User: The target is a putative tRNA (cytidine(34)-2'-O)-methyltransferase from the PVC group.

Target sequence: MNIVLFQPLIPQNTGTIGRLTVCTDNDLHLIKPLGFELDEKKIKKAGMDYWPHVKLHIHESWEDFLNNTPEDKTMVFCTTKCKKTIYEHTFTEDDYLIFGNESHGLPPEFYENFQDSLCTIPMRGDHLRSHNLANSVSIVTYEAIRQISYT

Starting minibinder: RREQILRAINVHKQIVKYAEDPVYRELGRMAIAVLEKLLRGEEAEAEAREFDREVAKQEGDDNELQLLRYKVEVIEDIINQ

Folding the sequences together gives this model.
Amino acid sequence: MNIVLFQPLIPQNTGTIGRLTVCTDNDLHLIKPLGFELDEKKIKKAGMDYWPHVKLHIHESWEDFLNNTPEDKTMVFCTTKCKKTIYEHTFTEDDYLIFGNESHGLPPEFYENFQDSLCTIPMRGDHLRSHNLANSVSIVTYEAIRQISYT
Amino acid sequence: RREQILRAINVHKQIVKYAEDPVYRELGRMAIAVLEKLLRGEEAEAEAREFDREVAKQEGDDNELQLLRYKVEVIEDIINQ
Repeated sequence: MNIVLFQPLIPQNTGTIGRLTVCTDNDLHLIKPLGFELDEKKIKKAGMDYWPHVKLHIHESWEDFLNNTPEDKTMVFCTTKCKKTIYEHTFTEDDYLIFGNESHGLPPEFYENFQDSLCTIPMRGDHLRSHNLANSVSIVTYEAIRQISYT
Repeated sequence: RREQILRAINVHKQIVKYAEDPVYRELGRMAIAVLEKLLRGEEAEAEAREFDREVAKQEGDDNELQLLRYKVEVIEDIINQ
């Protein structure tokens, strides 16, 4: 699978997610602009010994990412702004799992342009805020792994 | 230095624009004020400490607060350059 972070802002989250992608043998895609420099110590600290092993892809823009992504691949956008849950989506090994950034999630036009490709992590609490980005990636990635490898 | 400060300002402008919690929007404005002083070459250590203290009062693990905490560190790094 391909884990895609749209304009990530916090290097510690990217480092933690990088570690996850090594542990799960997935590719990591970062879509510029980033809120940090890629050589920042905080990424390496959060990624620990795993960061050098990250299968890292850097894209200059969303359009650059689209131009370099095969048209037959499925993109799935994780957002709080839809009703379809991750448990109702069928994940495949070649999927691109798209996550918004820590400040504003995805651009507003993505919700209309990709409305059939949105999914959400259901939350059961009364005082809901969105999950931390690294937690969201972990939850969605392991639901996908569960479907692909354990069902 | 200058590019680092401008990037940090842009990120905090996003907090001011998009955060639902008015406390987080005010903290974003505080961070911008500190960064703008640093961009002008002014000393901002007192203002940076005040921003740090106000962020430290906040509890939780939401994305906006995590971003504010990261920017406390960025401001400190810029001051120590």

Reply: All structures and outcomes here come from computed predictions, with no affinity measured.

User: What happens with N63→K, Q66→M and E73→Y, all in the binder's helix 4?

Reply: The starting binder cannot be placed reliably on the target, so the original residues have no assignable partners. The variant scores below the start, which remains the baseline. Its placement is also uncertain, leaving no contacts to explain the drop.

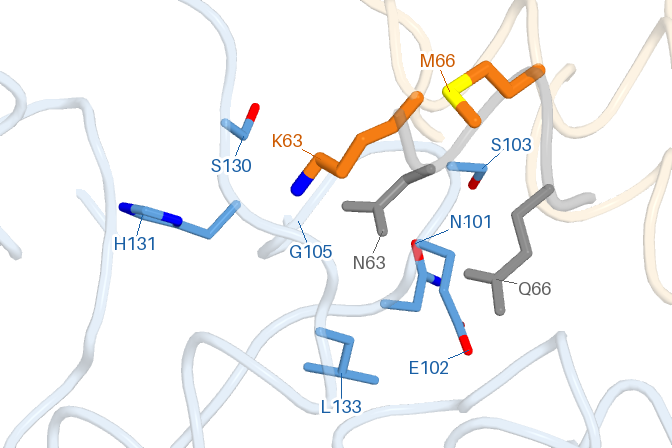
N63→K and Q66→M, with old side chains gray, new ones orange and target residues, including E102, S130 and H131, blue. Throughout, dashed lines are the polar contacts of just the one model drawn; the description keeps to bonds found in a majority of the models.

User: What about D62→Q in a binder loop, with L67→Y in helix 4?

Reply: What D62 and L67 touch in the start is likewise unknown. Predicted affinity is lower with this pair. No dependable binding arrangement emerges, and the effects of removing a charge and enlarging the leucine cannot be separated.

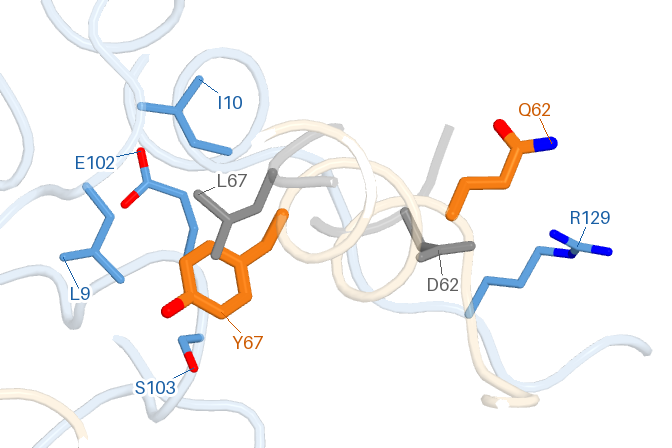
D62→Q and L67→Y, drawn with target residues including L9, I10 and R129.

User: How do N63→F and Y70→E in helix 4 compare?

Reply: Neither original residue has a defined partner. These substitutions, which add a ring at one site and trade a ring for a negative charge at the other, are predicted to destabilize the complex. The model remains too uncertain to show why.

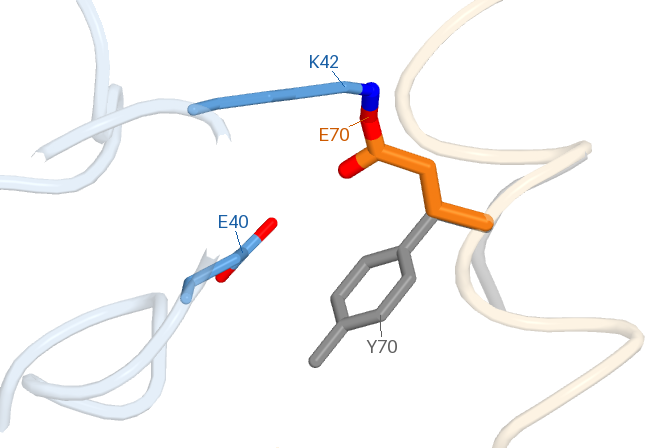
Y70→E with target E40 and K42, the old binder overlaid on the variant's pose.

User: And Y24→E in helix 2, together with N63→L?

Reply: Again, the starting contacts are unresolved. This variant scores below the baseline and still has no clear position on the target. Lysine, phenylalanine and leucine at binder position 63 all appear in lower-ranked variants, which may suggest a preference for asparagine, but none comes alone.

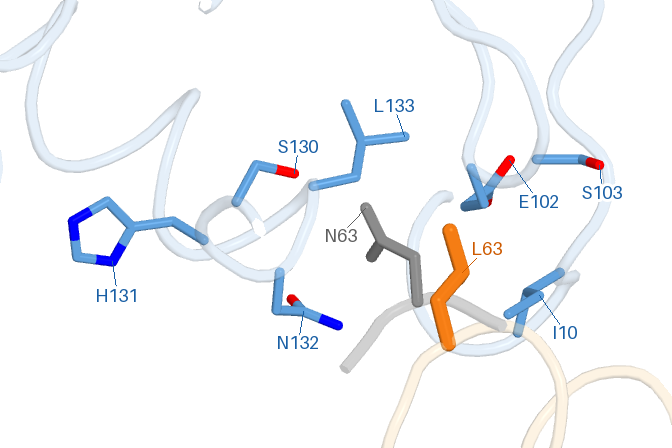
N63→L, drawn with target residues including E102, S130 and H131.

User: What does N10→W in the binder's helix 1 do?

Reply: Binder N10 is small and polar, with no partner that can be assigned. Predicted affinity is higher with tryptophan, and this variant becomes the baseline. The binder now adopts a well-defined position, with W10 lying against target L9 and P33. The broad indole ring probably covers these nonpolar side chains as asparagine cannot, giving helix 1 an anchor. Since this is a single substitution, the gain belongs to it.

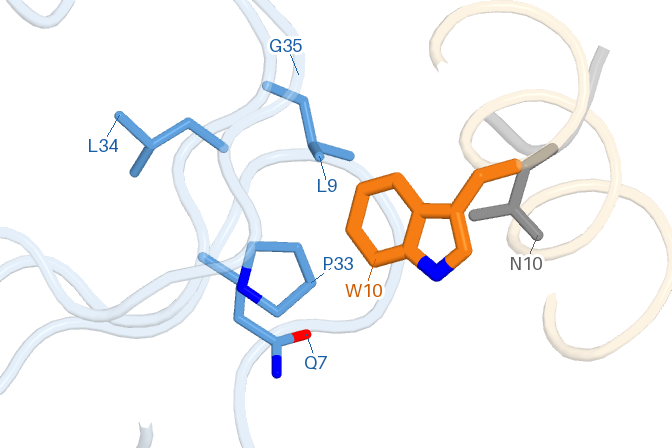
N10→W with target Q7, L9, P33, L34 and G35.

User: How about G60→Y, in the loop before helix 4?

Reply: Binder G60 only grazes target R129. The variant scores about level with the baseline, so glycine stays. The tyrosine finds no lasting partner. Elsewhere, binder V11 settles against target L9 and binder N63 hydrogen-bonds to the backbone of target H131, while binder D61 loses its salt bridge to target R129. These shifts may cancel out.

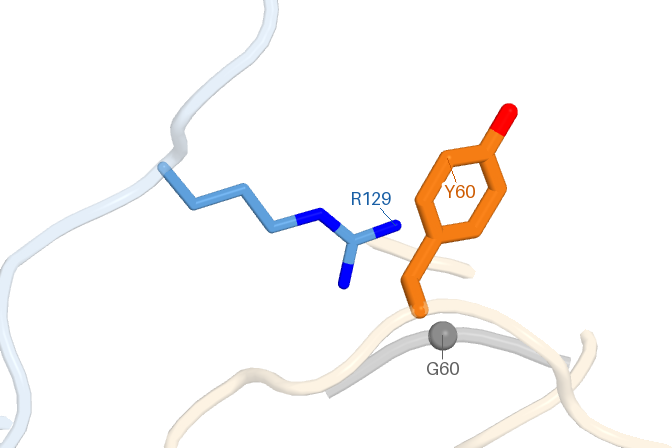
G60→Y with target R129.

User: What follows from V11→Y in helix 1 and Q66→W in helix 4?

Reply: Binder V11 brushes target L9 and G35, while binder Q66 rests on target I10. Predicted affinity is far lower, and neither substitution is kept. The binder no longer has a reliable placement. One or both bulky rings may crowd the interface and stop the helices from seating.

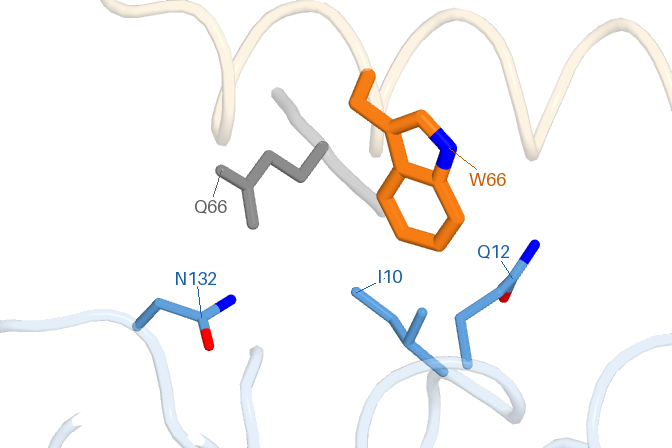
Q66→W with target I10, Q12 and N132, the variant overlaid on the earlier design's pose.

User: What about V11→T, paired with K71→N in helix 4?

Reply: Binder V11 has those same light contacts, and binder K71 hydrogen-bonds to the backbone of target G35. Predicted affinity is essentially unchanged, so the baseline stands. Binder T11 still skims target L9 and G35, plausibly because threonine is close to valine in size and shape. N71 makes no persistent contact, suggesting that the lysine's hydrogen bond is dispensable.

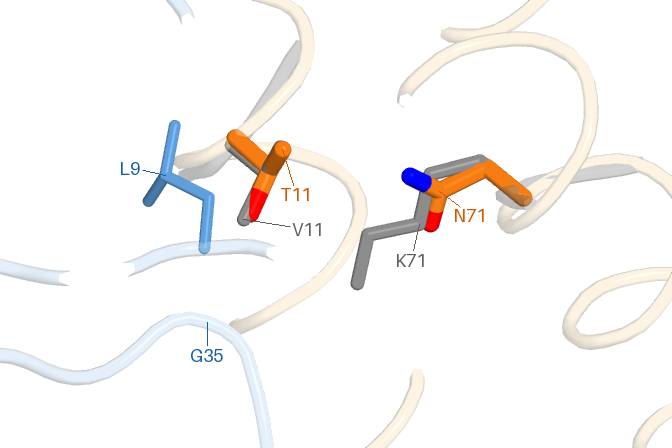
V11→T and K71→N with target L9 and G35.

User: How do Q66→I and Y70→V fare in helix 4?

Reply: Binder Q66 sits against target I10, while binder Y70 lies across target P11, E40 and K42 and hydrogen-bonds to E40. The pair is predicted to stabilize the complex and enters the baseline. I66 keeps the contact with target I10, V70 retains only target P11, and binder N63 gains a hydrogen bond to the backbone of target E102. That bond or the more hydrophobic isoleucine might outweigh the lost tyrosine contacts, but neither substitution is isolated.

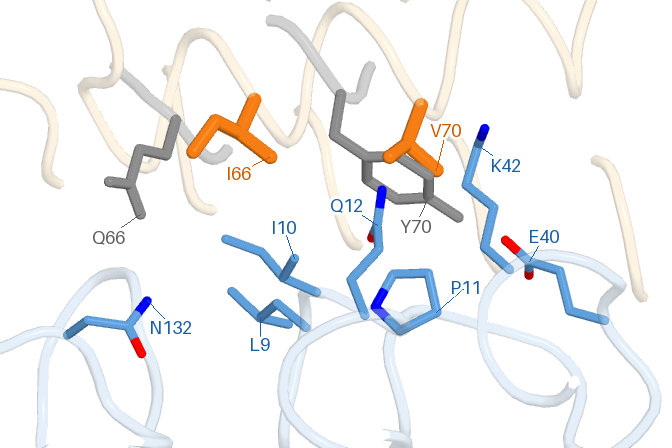
Q66→I and Y70→V with target residues including I10, P11, E40 and K42.

User: What happens with L67→W and E73→Y, in the same helix?

Reply: Binder L67 nestles against target L9 and I10, whereas binder E73 has no consistent partner. The variant scores far below the baseline and is set aside. Its binding arrangement becomes uncertain. Tryptophan may be too large for the leucine's place, although losing the negative charge at position 73 could also matter.

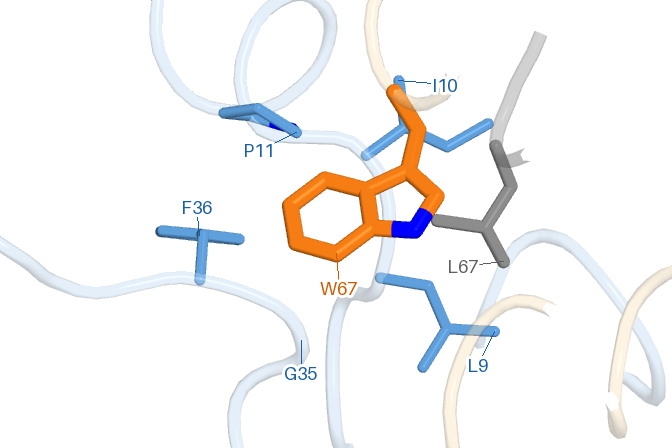
L67→W with target L9, I10, P11, G35 and F36.

User: And V70→Y with K71→Q?

Reply: Binder V70 contacts target P11, and binder K71 bonds to the backbone of target G35. This variant scores above the baseline, so both substitutions carry forward. Y70 rests on target P11, Q71 only brushes target G35, and binder N63 loses its hydrogen bond to target E102. These contacts do not explain the gain. Tyrosine's removal and its return each accompany an improvement, so the partner substitutions may matter.

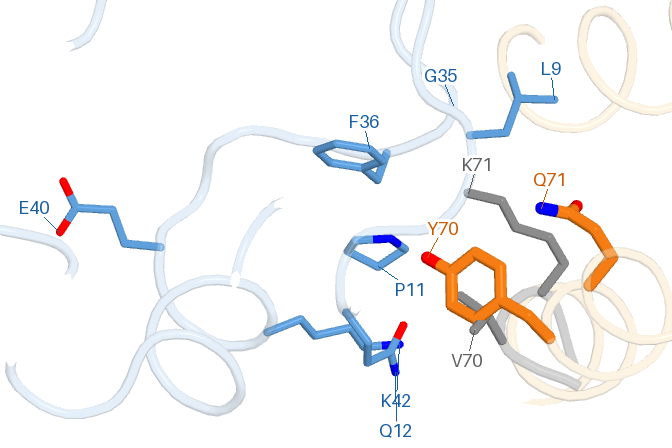
V70→Y and K71→Q with target residues including P11, G35, E40 and K42.

User: What does E64→V in helix 4 do by itself?

Reply: Binder E64 makes only glancing contact with target S103. Valine is predicted to stabilize the complex and joins the baseline. It fits more closely against S103, so a compact, uncharged side chain seems to suit this target loop. Removing a negative charge near target E102 may also help.

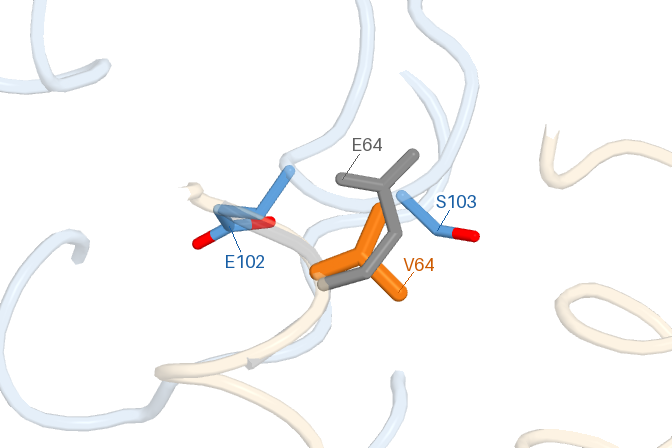
E64→V with target E102 and S103.

User: How about A8→S in helix 1, R29→K in helix 2 and I66→Q in helix 4?

Reply: Binder A8 and R29 have no regular contact with the target, and binder I66 now only skims target I10. Predicted affinity is higher, and all three substitutions are kept. S8 and K29 remain without partners, Q66 touches target I10 just as lightly, and binder N63 now leans on target E102. A subtle repositioning is possible, but no single substitution can take the credit. Position 66 apparently does not need to be hydrophobic.

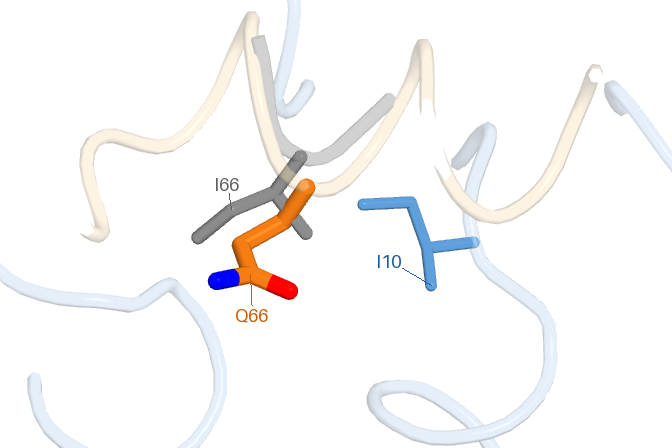
I66→Q with target I10.

User: What about N80→Q, near the end of helix 4?

Reply: Binder N80 has no sustained target contact. The variant scores about the same as the baseline and is not adopted. Q80 also lacks a partner, which probably explains the tolerance. Binder Q66 gains a hydrogen bond to target N132, without evident benefit.

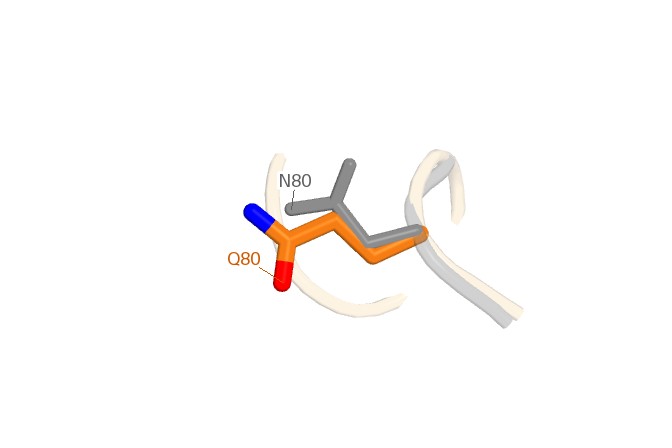
N80→Q, with no target residue near enough to draw.

User: How do K29→E and I32→V in helix 2 compare?

Reply: Neither original residue engages the target consistently. Predicted affinity holds about steady, and the baseline stays. Binder E29 and V32 form no lasting contacts either, so the charge reversal and the smaller side chain probably lie too far from the interface to matter.

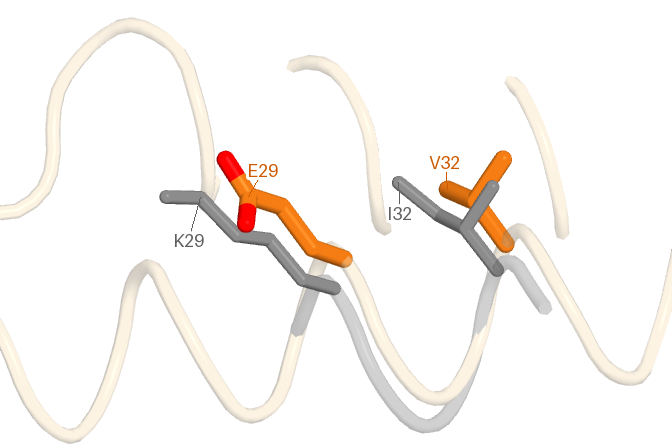
K29→E and I32→V, with no target residue close enough to show.

User: What happens with Y18→E in helix 1, plus L67→R and Y70→H in helix 4?

Reply: Binder Y18 rests on target H104, and binder L67 on target L9, I10 and S103. In this baseline, binder Y70 spans target P11, E40 and K42, with a hydrogen bond to E40. The substitutions are predicted to destabilize the complex greatly and are discarded. No trustworthy placement remains. Burying arginine's charge against nonpolar residues is probably costly, but replacing either tyrosine could contribute too.

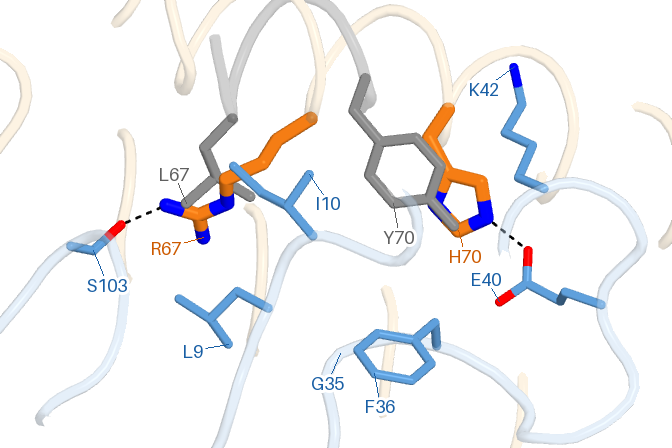
L67→R and Y70→H with target residues including L9, I10, E40 and K42.

User: Which design ranks highest overall?

Reply: The design carrying A8→S, N10→W, R29→K, E64→V and K71→Q, with positions 66 and 70 back at their starting residues. It scores far above the start and has a confidently modelled interface.

Its sequence: RREQILRSIWVHKQIVKYAEDPVYRELGKMAIAVLEKLLRGEEAEAEAREFDREVAKQEGDDNVLQLLRYQVEVIEDIINQ

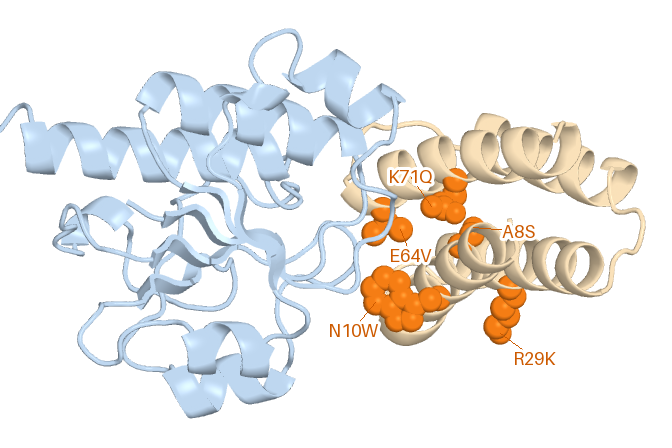
The whole final complex, with the target pale blue, the binder pale orange and side chains that differ from the start as orange spheres.

User: What does this target want from a binder?

Reply: The predictions favor nonpolar side chains fitted around target L9, I10 and P33. Tryptophan at binder position 10 covers target Q7, L9 and P33, while leucine at 67 meets target L9, I10 and S103. W10 and the compact V64 each improve predicted affinity as single substitutions. Binder Q14 and Y18 lie against target H104, and binder Y70 reaches target P11, E40 and K42, although valine there also appears in an improved variant.

Polar contacts complete the modelled interface, though none is tested alone. Binder R7, D62 and E73 form salt bridges with target E37, R129 and K42, respectively, and binder N63 hydrogen-bonds to target S130 and the backbone of H131.

With the caution that grouped substitutions share the blame, the predictions disfavor bulky rings at binder positions 11, 66, 67 and 73, charges at 18 and 67, and replacing N63.